Designing a minibinder against a Sphingomonas DUF6916 protein

The target is a DUF6916 family protein from Sphingomonas, possibly a single domain of it.

Target sequence: MTEAMVAIERFAPCVGQAFSIGDAPDGPALKLVEASPLTAHGNAVRAPFVLLFQSAHVPMLQQASYRLANPTAGTLDIFLVPVGRDAAGTLYEAVFN

Starting binder, 79 residues: NNGEGLSEEELLEIVDEFMEYSDEIDEVKAEIKAVKGKDPVALAELKAEKKELYAERREILMEYGSPRFYNLLYRRLAQ

Backbone model:
């Protein structure tokens, strides 16, 4: 199915680009700041990877699945976890196994 | 299962461990920025270290990720 085709190559060209949440034009935006491969363990079906997003949006988004959209990557549901903060805002991690 | 049966105190200790990895990742990111374009061997070593730190922090989420854990982590980050 189409979920098996979600690979790092869908996101790598989007590093530095914004993703929108939901259909609201005024909703929070997240900048994709990193897309990195991860070490596969055992019988991995897909080459695993991690995405790191950053947003200055306040309040910090709670961990949840969000409908994210970007003109290049398209639209998909991504589970985001806040993992850190810096001067540019909160960092959110999404792991694809 | 993941974190089921752990006390709040035990979960907070795991949040502390998570935050320590995040601090180490931030330090490695700063070192990468300092050597980028200057020392390709050091850069490659730092990128490998960052990859390992991300993997270790991710294992915490995979093992202990639960609504209780995520809420405690959220509160810690919001402080």

The site spans target strands, including the run from Val81 to Asp86, and loops carrying Leu38 and Met60 to Gln63. It mixes hydrophobic side chains with charged ones and with backbone groups available for hydrogen bonding. Nothing here is measured: all structures and binding effects are computational predictions.

The binder initially meets this surface with three helices. Its Phe18 (helix 1) and Arg57 (helix 2) rest on target Val83, and its Arg58 lies against target Leu38 and Val95. Helix 3 supplies Tyr70, Asn71, Tyr74 and Leu77. Each step makes one swap in the current lead, initially the starting binder, and is judged against that lead.

The first swap, p.Leu77Phe in helix 3, is predicted to be strongly deleterious. Leucine sits against target Met60, Pro82 and Val83 while its backbone hydrogen-bonds to target Arg85. With phenylalanine, no reliable binding arrangement emerges. Both residues are hydrophobic, so the rigid, bulkier ring may simply not fit.

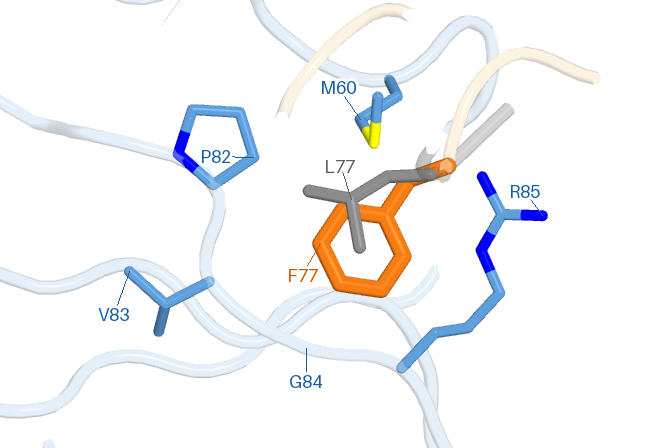
The p.Leu77Phe swap, with the old side chain gray, the new one orange, and target residues including Met60, Pro82 and Val83 blue. Here and below, any dashes link polar atoms that lie close in one sampled model; some don't hold up in repeat predictions, and the text doesn't count them.

With p.Tyr74Asn, also in helix 3, the modelled interface deteriorates sharply. Tyrosine does two jobs, hydrogen-bonding to the backbone of target Met60 and lying along target Met60, Leu61 and Gln62. The asparagine variant cannot be placed with confidence. Asparagine can form hydrogen bonds, but probably lacks the reach and surface needed here.

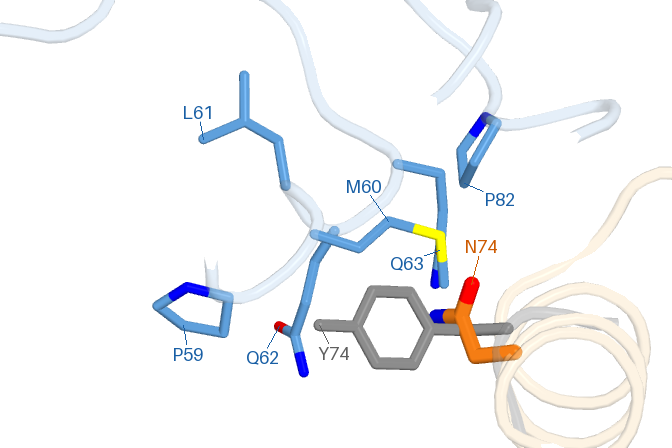
The p.Tyr74Asn variant laid onto the earlier design's pose, beside target Met60, Leu61 and Gln62.

At the same position, p.Tyr74Arg is computed to be unfavorable. Arginine keeps contact with target Met60 and Gln62 and reaches Pro82, but loses the backbone hydrogen bond and the Leu61 contact. Its long chain and flat tip seem to imitate the ring only in part.

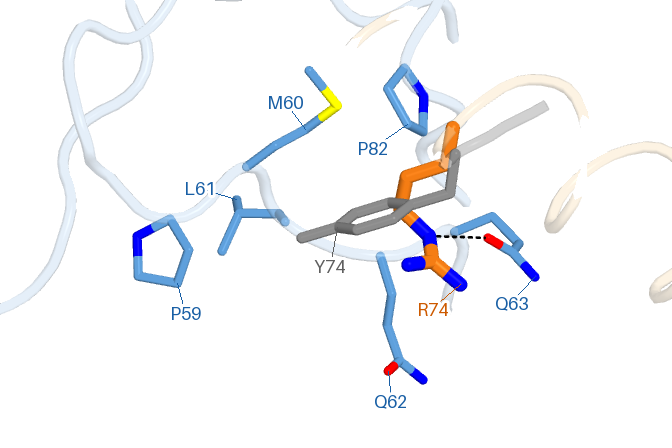
The p.Tyr74Arg swap near target Met60, Gln62 and Pro82.

In helix 2, p.Arg57Asp is predicted to be highly deleterious. Arginine lies against target Val83, whereas aspartate makes no lasting contact with the target. Shortening the side chain removes nonpolar surface, and the new negative charge may also sit poorly near target Glu93.

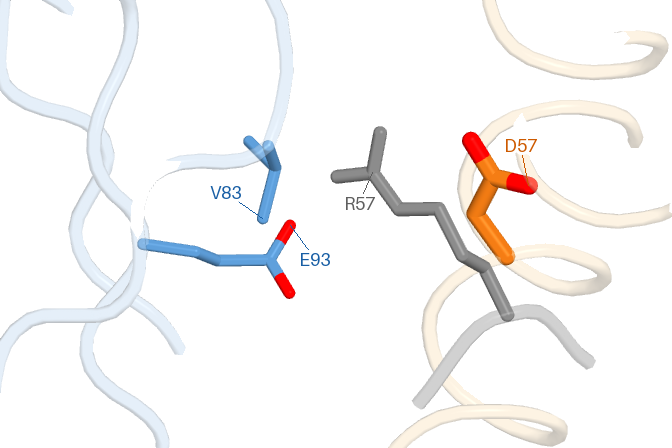
The p.Arg57Asp swap with target Val83 and Glu93.

The swap p.Tyr74Leu is computed to be very unfavorable. Tyrosine's hold on the target's Met60 loop gives way to a complex too uncertain to interpret. Leucine has neither a flat ring nor a hydroxyl, which suggests that hydrophobicity alone is insufficient.

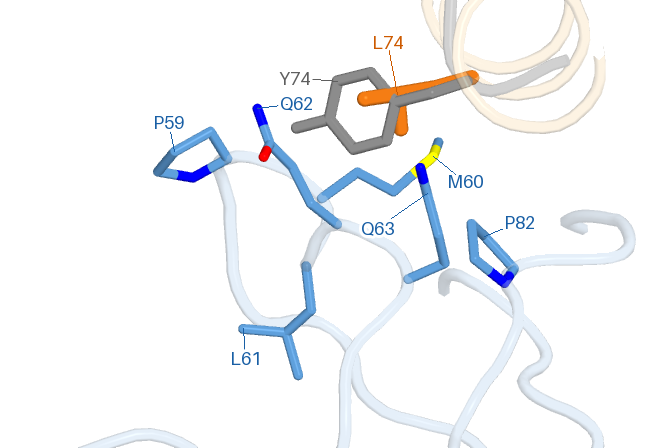
The p.Tyr74Leu swap beside target Met60, Leu61 and Gln62.

In helix 3, p.Asn71Glu is predicted to be neutral. Asparagine hydrogen-bonds to target Gln63, while glutamate only grazes it. The bond appears dispensable, perhaps because water can satisfy these polar groups equally well. The lead keeps asparagine.

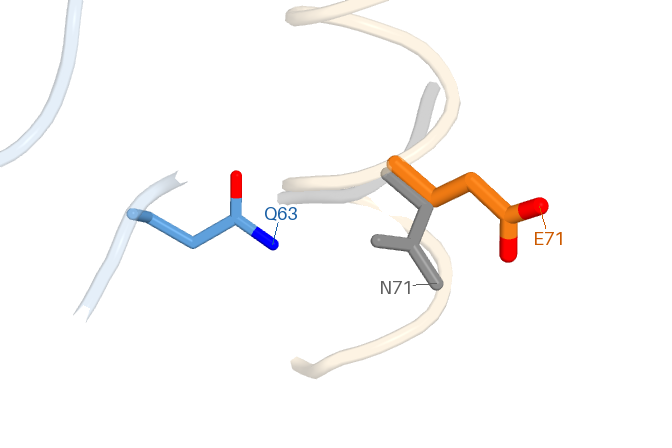
The p.Asn71Glu swap next to target Gln63.

The modelled interface deteriorates severely with p.Tyr74Glu. In place of tyrosine's packing and hydrogen bond at target Met60, there is no dependable docking at all. A carboxylate is costly to remove from water and cannot donate a hydrogen bond as the hydroxyl can, either of which could matter.

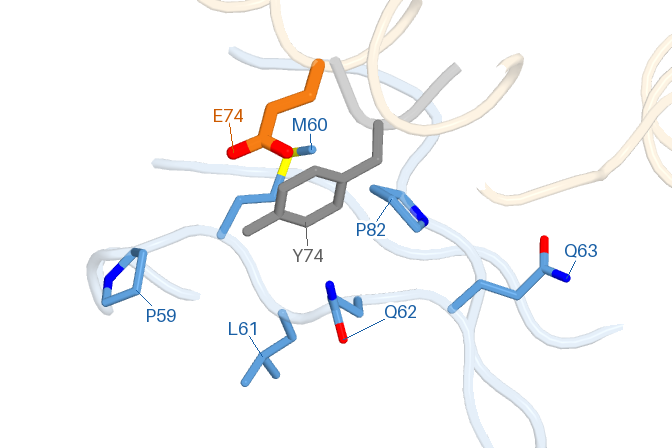
The p.Tyr74Glu swap beside target Met60, Leu61 and Gln62.

At the binder's C-terminal tail, p.Gln79Arg is predicted to be beneficial, and this variant becomes the current lead. Glutamine only brushes target Arg85, whereas the new residue hydrogen-bonds to it through its own backbone. Since any residue has that backbone, the side chain probably acts indirectly, perhaps by changing how the tail lies.

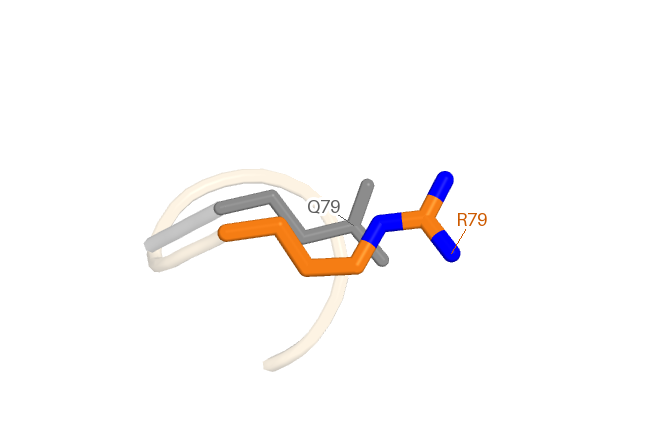
The p.Gln79Arg swap, with no target residue close enough to be drawn.

Back in helix 3, p.Tyr74Met is computed to be strongly unfavorable. Methionine touches target Met60, Gln62 and Pro82 but gives up the hydrogen bond and Leu61. Elsewhere, binder Lys50 and Tyr54 gain polar bonds to target Glu34, and binder Lys51 meets target Pro37. Meanwhile binder Arg57 loses its hydrogen bond to the target's Val83 backbone, and binder Arg58 loses target Val50 and Glu93. The binder seems to shift, and the new contacts do not compensate.

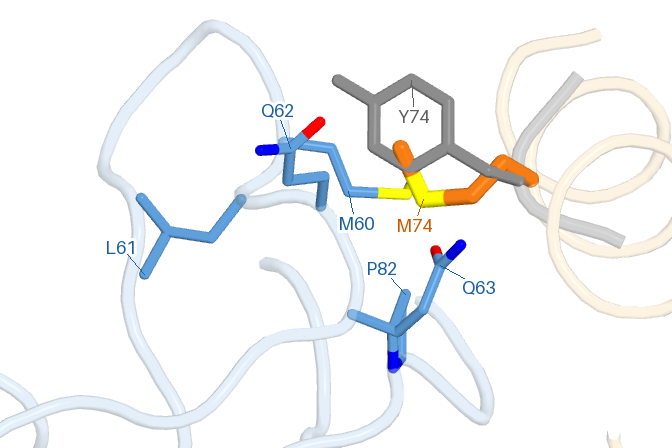
The p.Tyr74Met swap near target Met60, Gln62 and Pro82.

With p.Asp26Asn in helix 1, the modelled interface improves, and the swap joins Arg79 in the current lead. Aspartate has no stable target contact, but asparagine hydrogen-bonds to the backbone of target Arg85. Binder Leu77 also picks up target Gly84, while binder Arg58 leaves target Val50. The amide supplies a hydrogen-bond donor at almost the same size, and may also relieve repulsion from target Asp86.

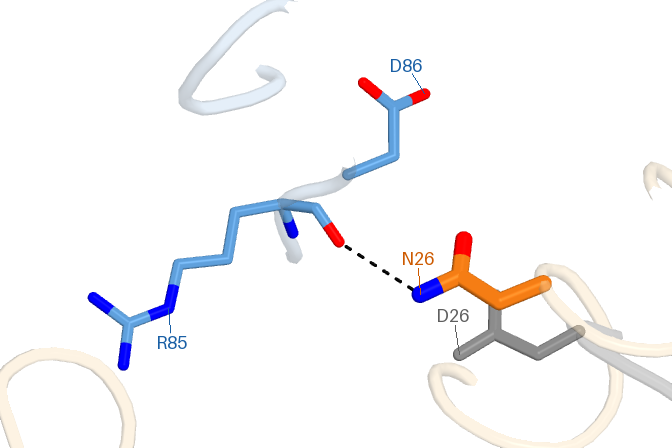
The p.Asp26Asn swap with target Arg85 and Asp86.

The swap p.Leu77Lys is predicted to be severely deleterious. Leucine now nestles among target Met60, Pro82, Val83 and Gly84, and with lysine the binder finds no convincing position. Burying a charge in this largely nonpolar patch is a likely cause.

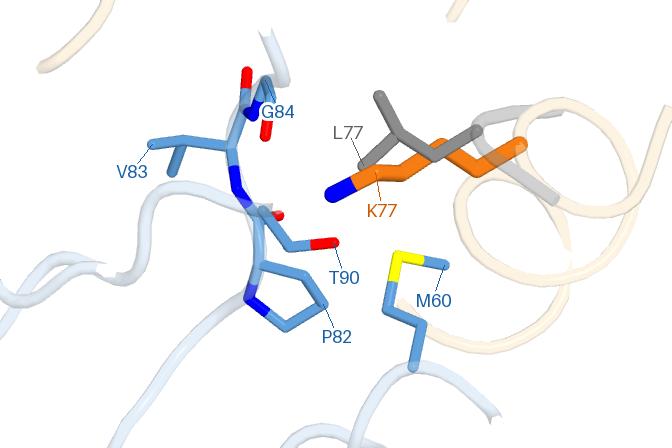
The p.Leu77Lys variant laid onto the earlier design's pose, near target Met60, Pro82, Val83 and Gly84.

Earlier in helix 3, p.Tyr70Phe is computed to be unfavorable. Both rings lie against target Gln63, Phe79 and Val81. Binder Leu61 loses target Val81, and binder Arg58 regains target Val50. The missing hydroxyl had no evident bonding partner on the target, so the contacts offer little explanation.

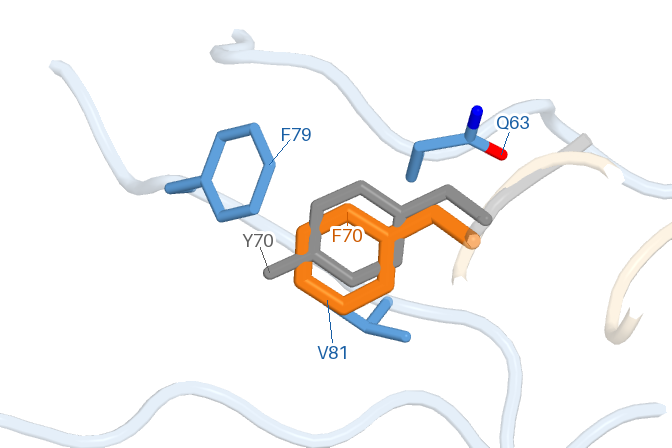
The p.Tyr70Phe swap with target Gln63, Phe79 and Val81.

The swap p.Tyr70Leu is predicted to be beneficial and is carried into the current lead. Leucine keeps the contact with target Gln63 but gives up Phe79 and Val81. Binder Arg58 regains target Val50, although it also does so with phenylalanine, so that cannot be the whole reason. A compact residue well suited to a helix may let the surrounding surface settle better.

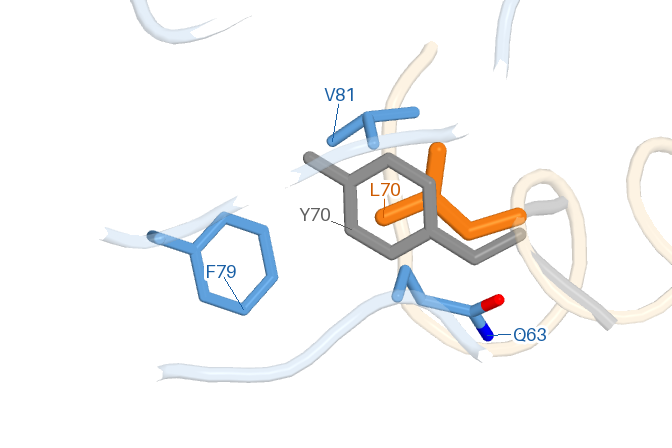
The p.Tyr70Leu swap with target Gln63, Phe79 and Val81.

The modelled interface is essentially unchanged by p.Leu77Ile. Isoleucine preserves the packing on target Met60 and Pro82 to Gly84, along with the backbone bond to target Arg85. Binder Tyr74 gains target Pro82 as binder Arg58 loses target Val50. The patch apparently accepts either branching pattern at this size, and leucine stays.

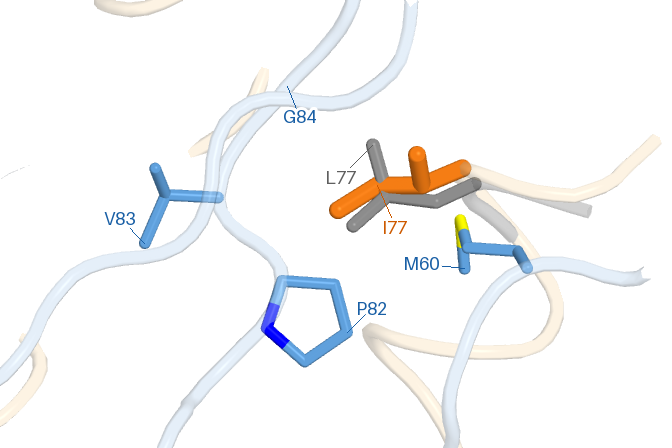
The p.Leu77Ile swap among target Met60, Pro82, Val83 and Gly84.

Next, p.Leu70His is predicted to be deleterious. Histidine adds target Val81 to the existing Gln63 contact, while binder Asn71 loses its hydrogen bond to that glutamine. The bond seemed dispensable earlier, so its loss may signal a disturbed local fit more than it causes the decline.

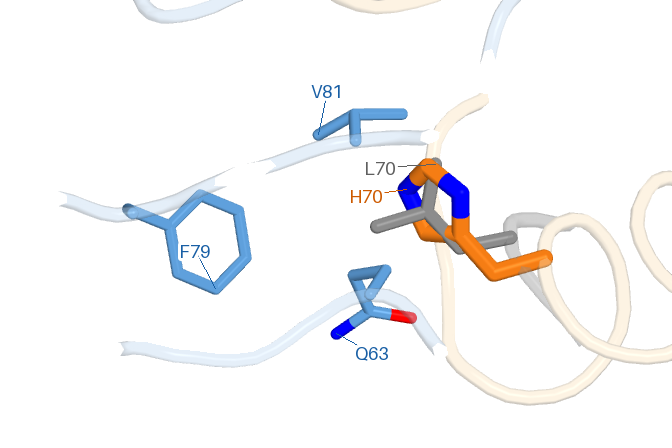
The p.Leu70His swap with target Gln63, Phe79 and Val81.

With p.Tyr74Gln, the modelled interface deteriorates markedly. Glutamine reaches target Met60, Gln62 and Pro82, but the Met60 backbone bond and Leu61 contact disappear, as does the bond from binder Asn71 to target Gln63. A flexible amide appears unable to reproduce a hydroxyl held in place by a ring.

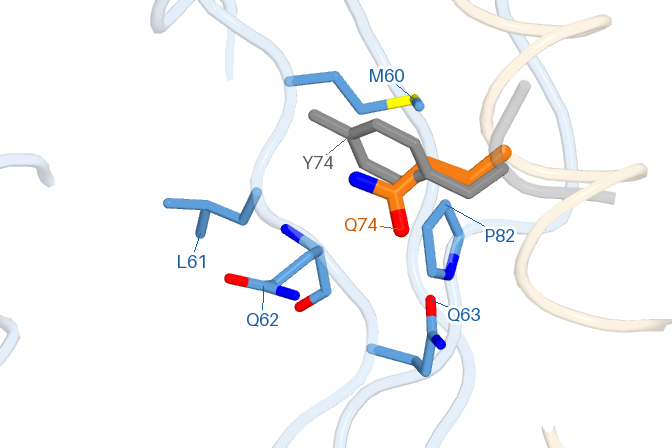
The p.Tyr74Gln swap near target Met60, Gln62 and Pro82.

In the binder's N-terminal loop, p.Leu6Tyr is predicted to be neutral and is not kept. Neither residue makes persistent contact with the target, as fits a position away from the interface. Binder Arg58 again slips off target Val50, a contact that comes and goes without tracking the outcomes.

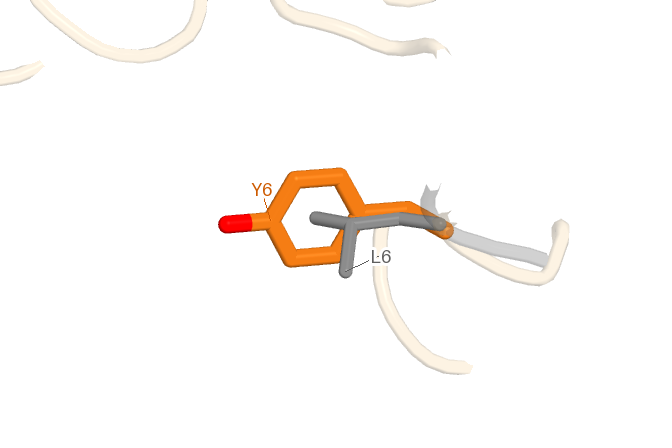
The p.Leu6Tyr swap, with no target residue close enough to be drawn.

The swap p.Leu70Met is computed to be unfavorable. Methionine, like leucine, touches target Gln63. Binder Lys50 gains a salt bridge to target Glu34, but binder Asn71 loses its bond to target Gln63 and binder Arg58 leaves target Val50. The longer, more flexible chain may position the helix less well, though the contacts do not settle this.

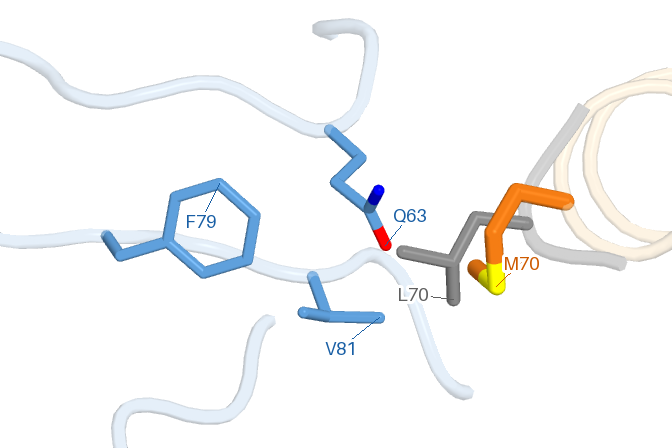
The p.Leu70Met swap with target Gln63, Phe79 and Val81.

The best design overall is therefore p.Asp26Asn/p.Tyr70Leu/p.Gln79Arg. It is predicted to be far better than the start, and its interface is modelled with confidence.

Final binder: NNGEGLSEEELLEIVDEFMEYSDEINEVKAEIKAVKGKDPVALAELKAEKKELYAERREILMEYGSPRFLNLLYRRLAR

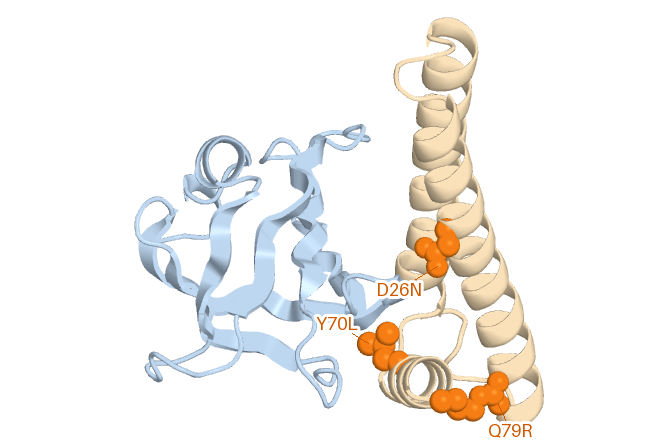
The whole final complex, with the target pale blue, the binder pale orange, and the side chains that differ from the start as orange spheres.

The predictions favor a binder that grips the target's Met60 loop and Val81 to Asp86 strand together. Binder position 74 wants tyrosine, which combines broad packing with a hydrogen bond to the target backbone; every replacement tried fares worse. Position 77 wants leucine or isoleucine, avoiding the bulk of phenylalanine and the charge of lysine. Position 57 favors arginine over aspartate: in the final model it packs on target Val83, bonds to that residue's backbone and forms a salt bridge with target Glu93.

Around this core, the predictions favor asparagine at binder position 26 and arginine at 79, both engaging target Arg85. At position 70 they prefer leucine to the rings and the methionine tried, while positions 6 and 71 each tolerate the one swap tested. Further support, not tested by swaps, comes from binder Phe18 and Ser22 at target Val83, Lys29 at target Asp86, Tyr54 at target Leu52, Leu61 at target Val81, and Arg58 at target Leu38, Val50, Val95 and Glu93. Overall, the models favor closely fitted nonpolar side chains backed by hydrogen bonds to the target backbone, and extra contacts gained at the expense of that fit are best avoided.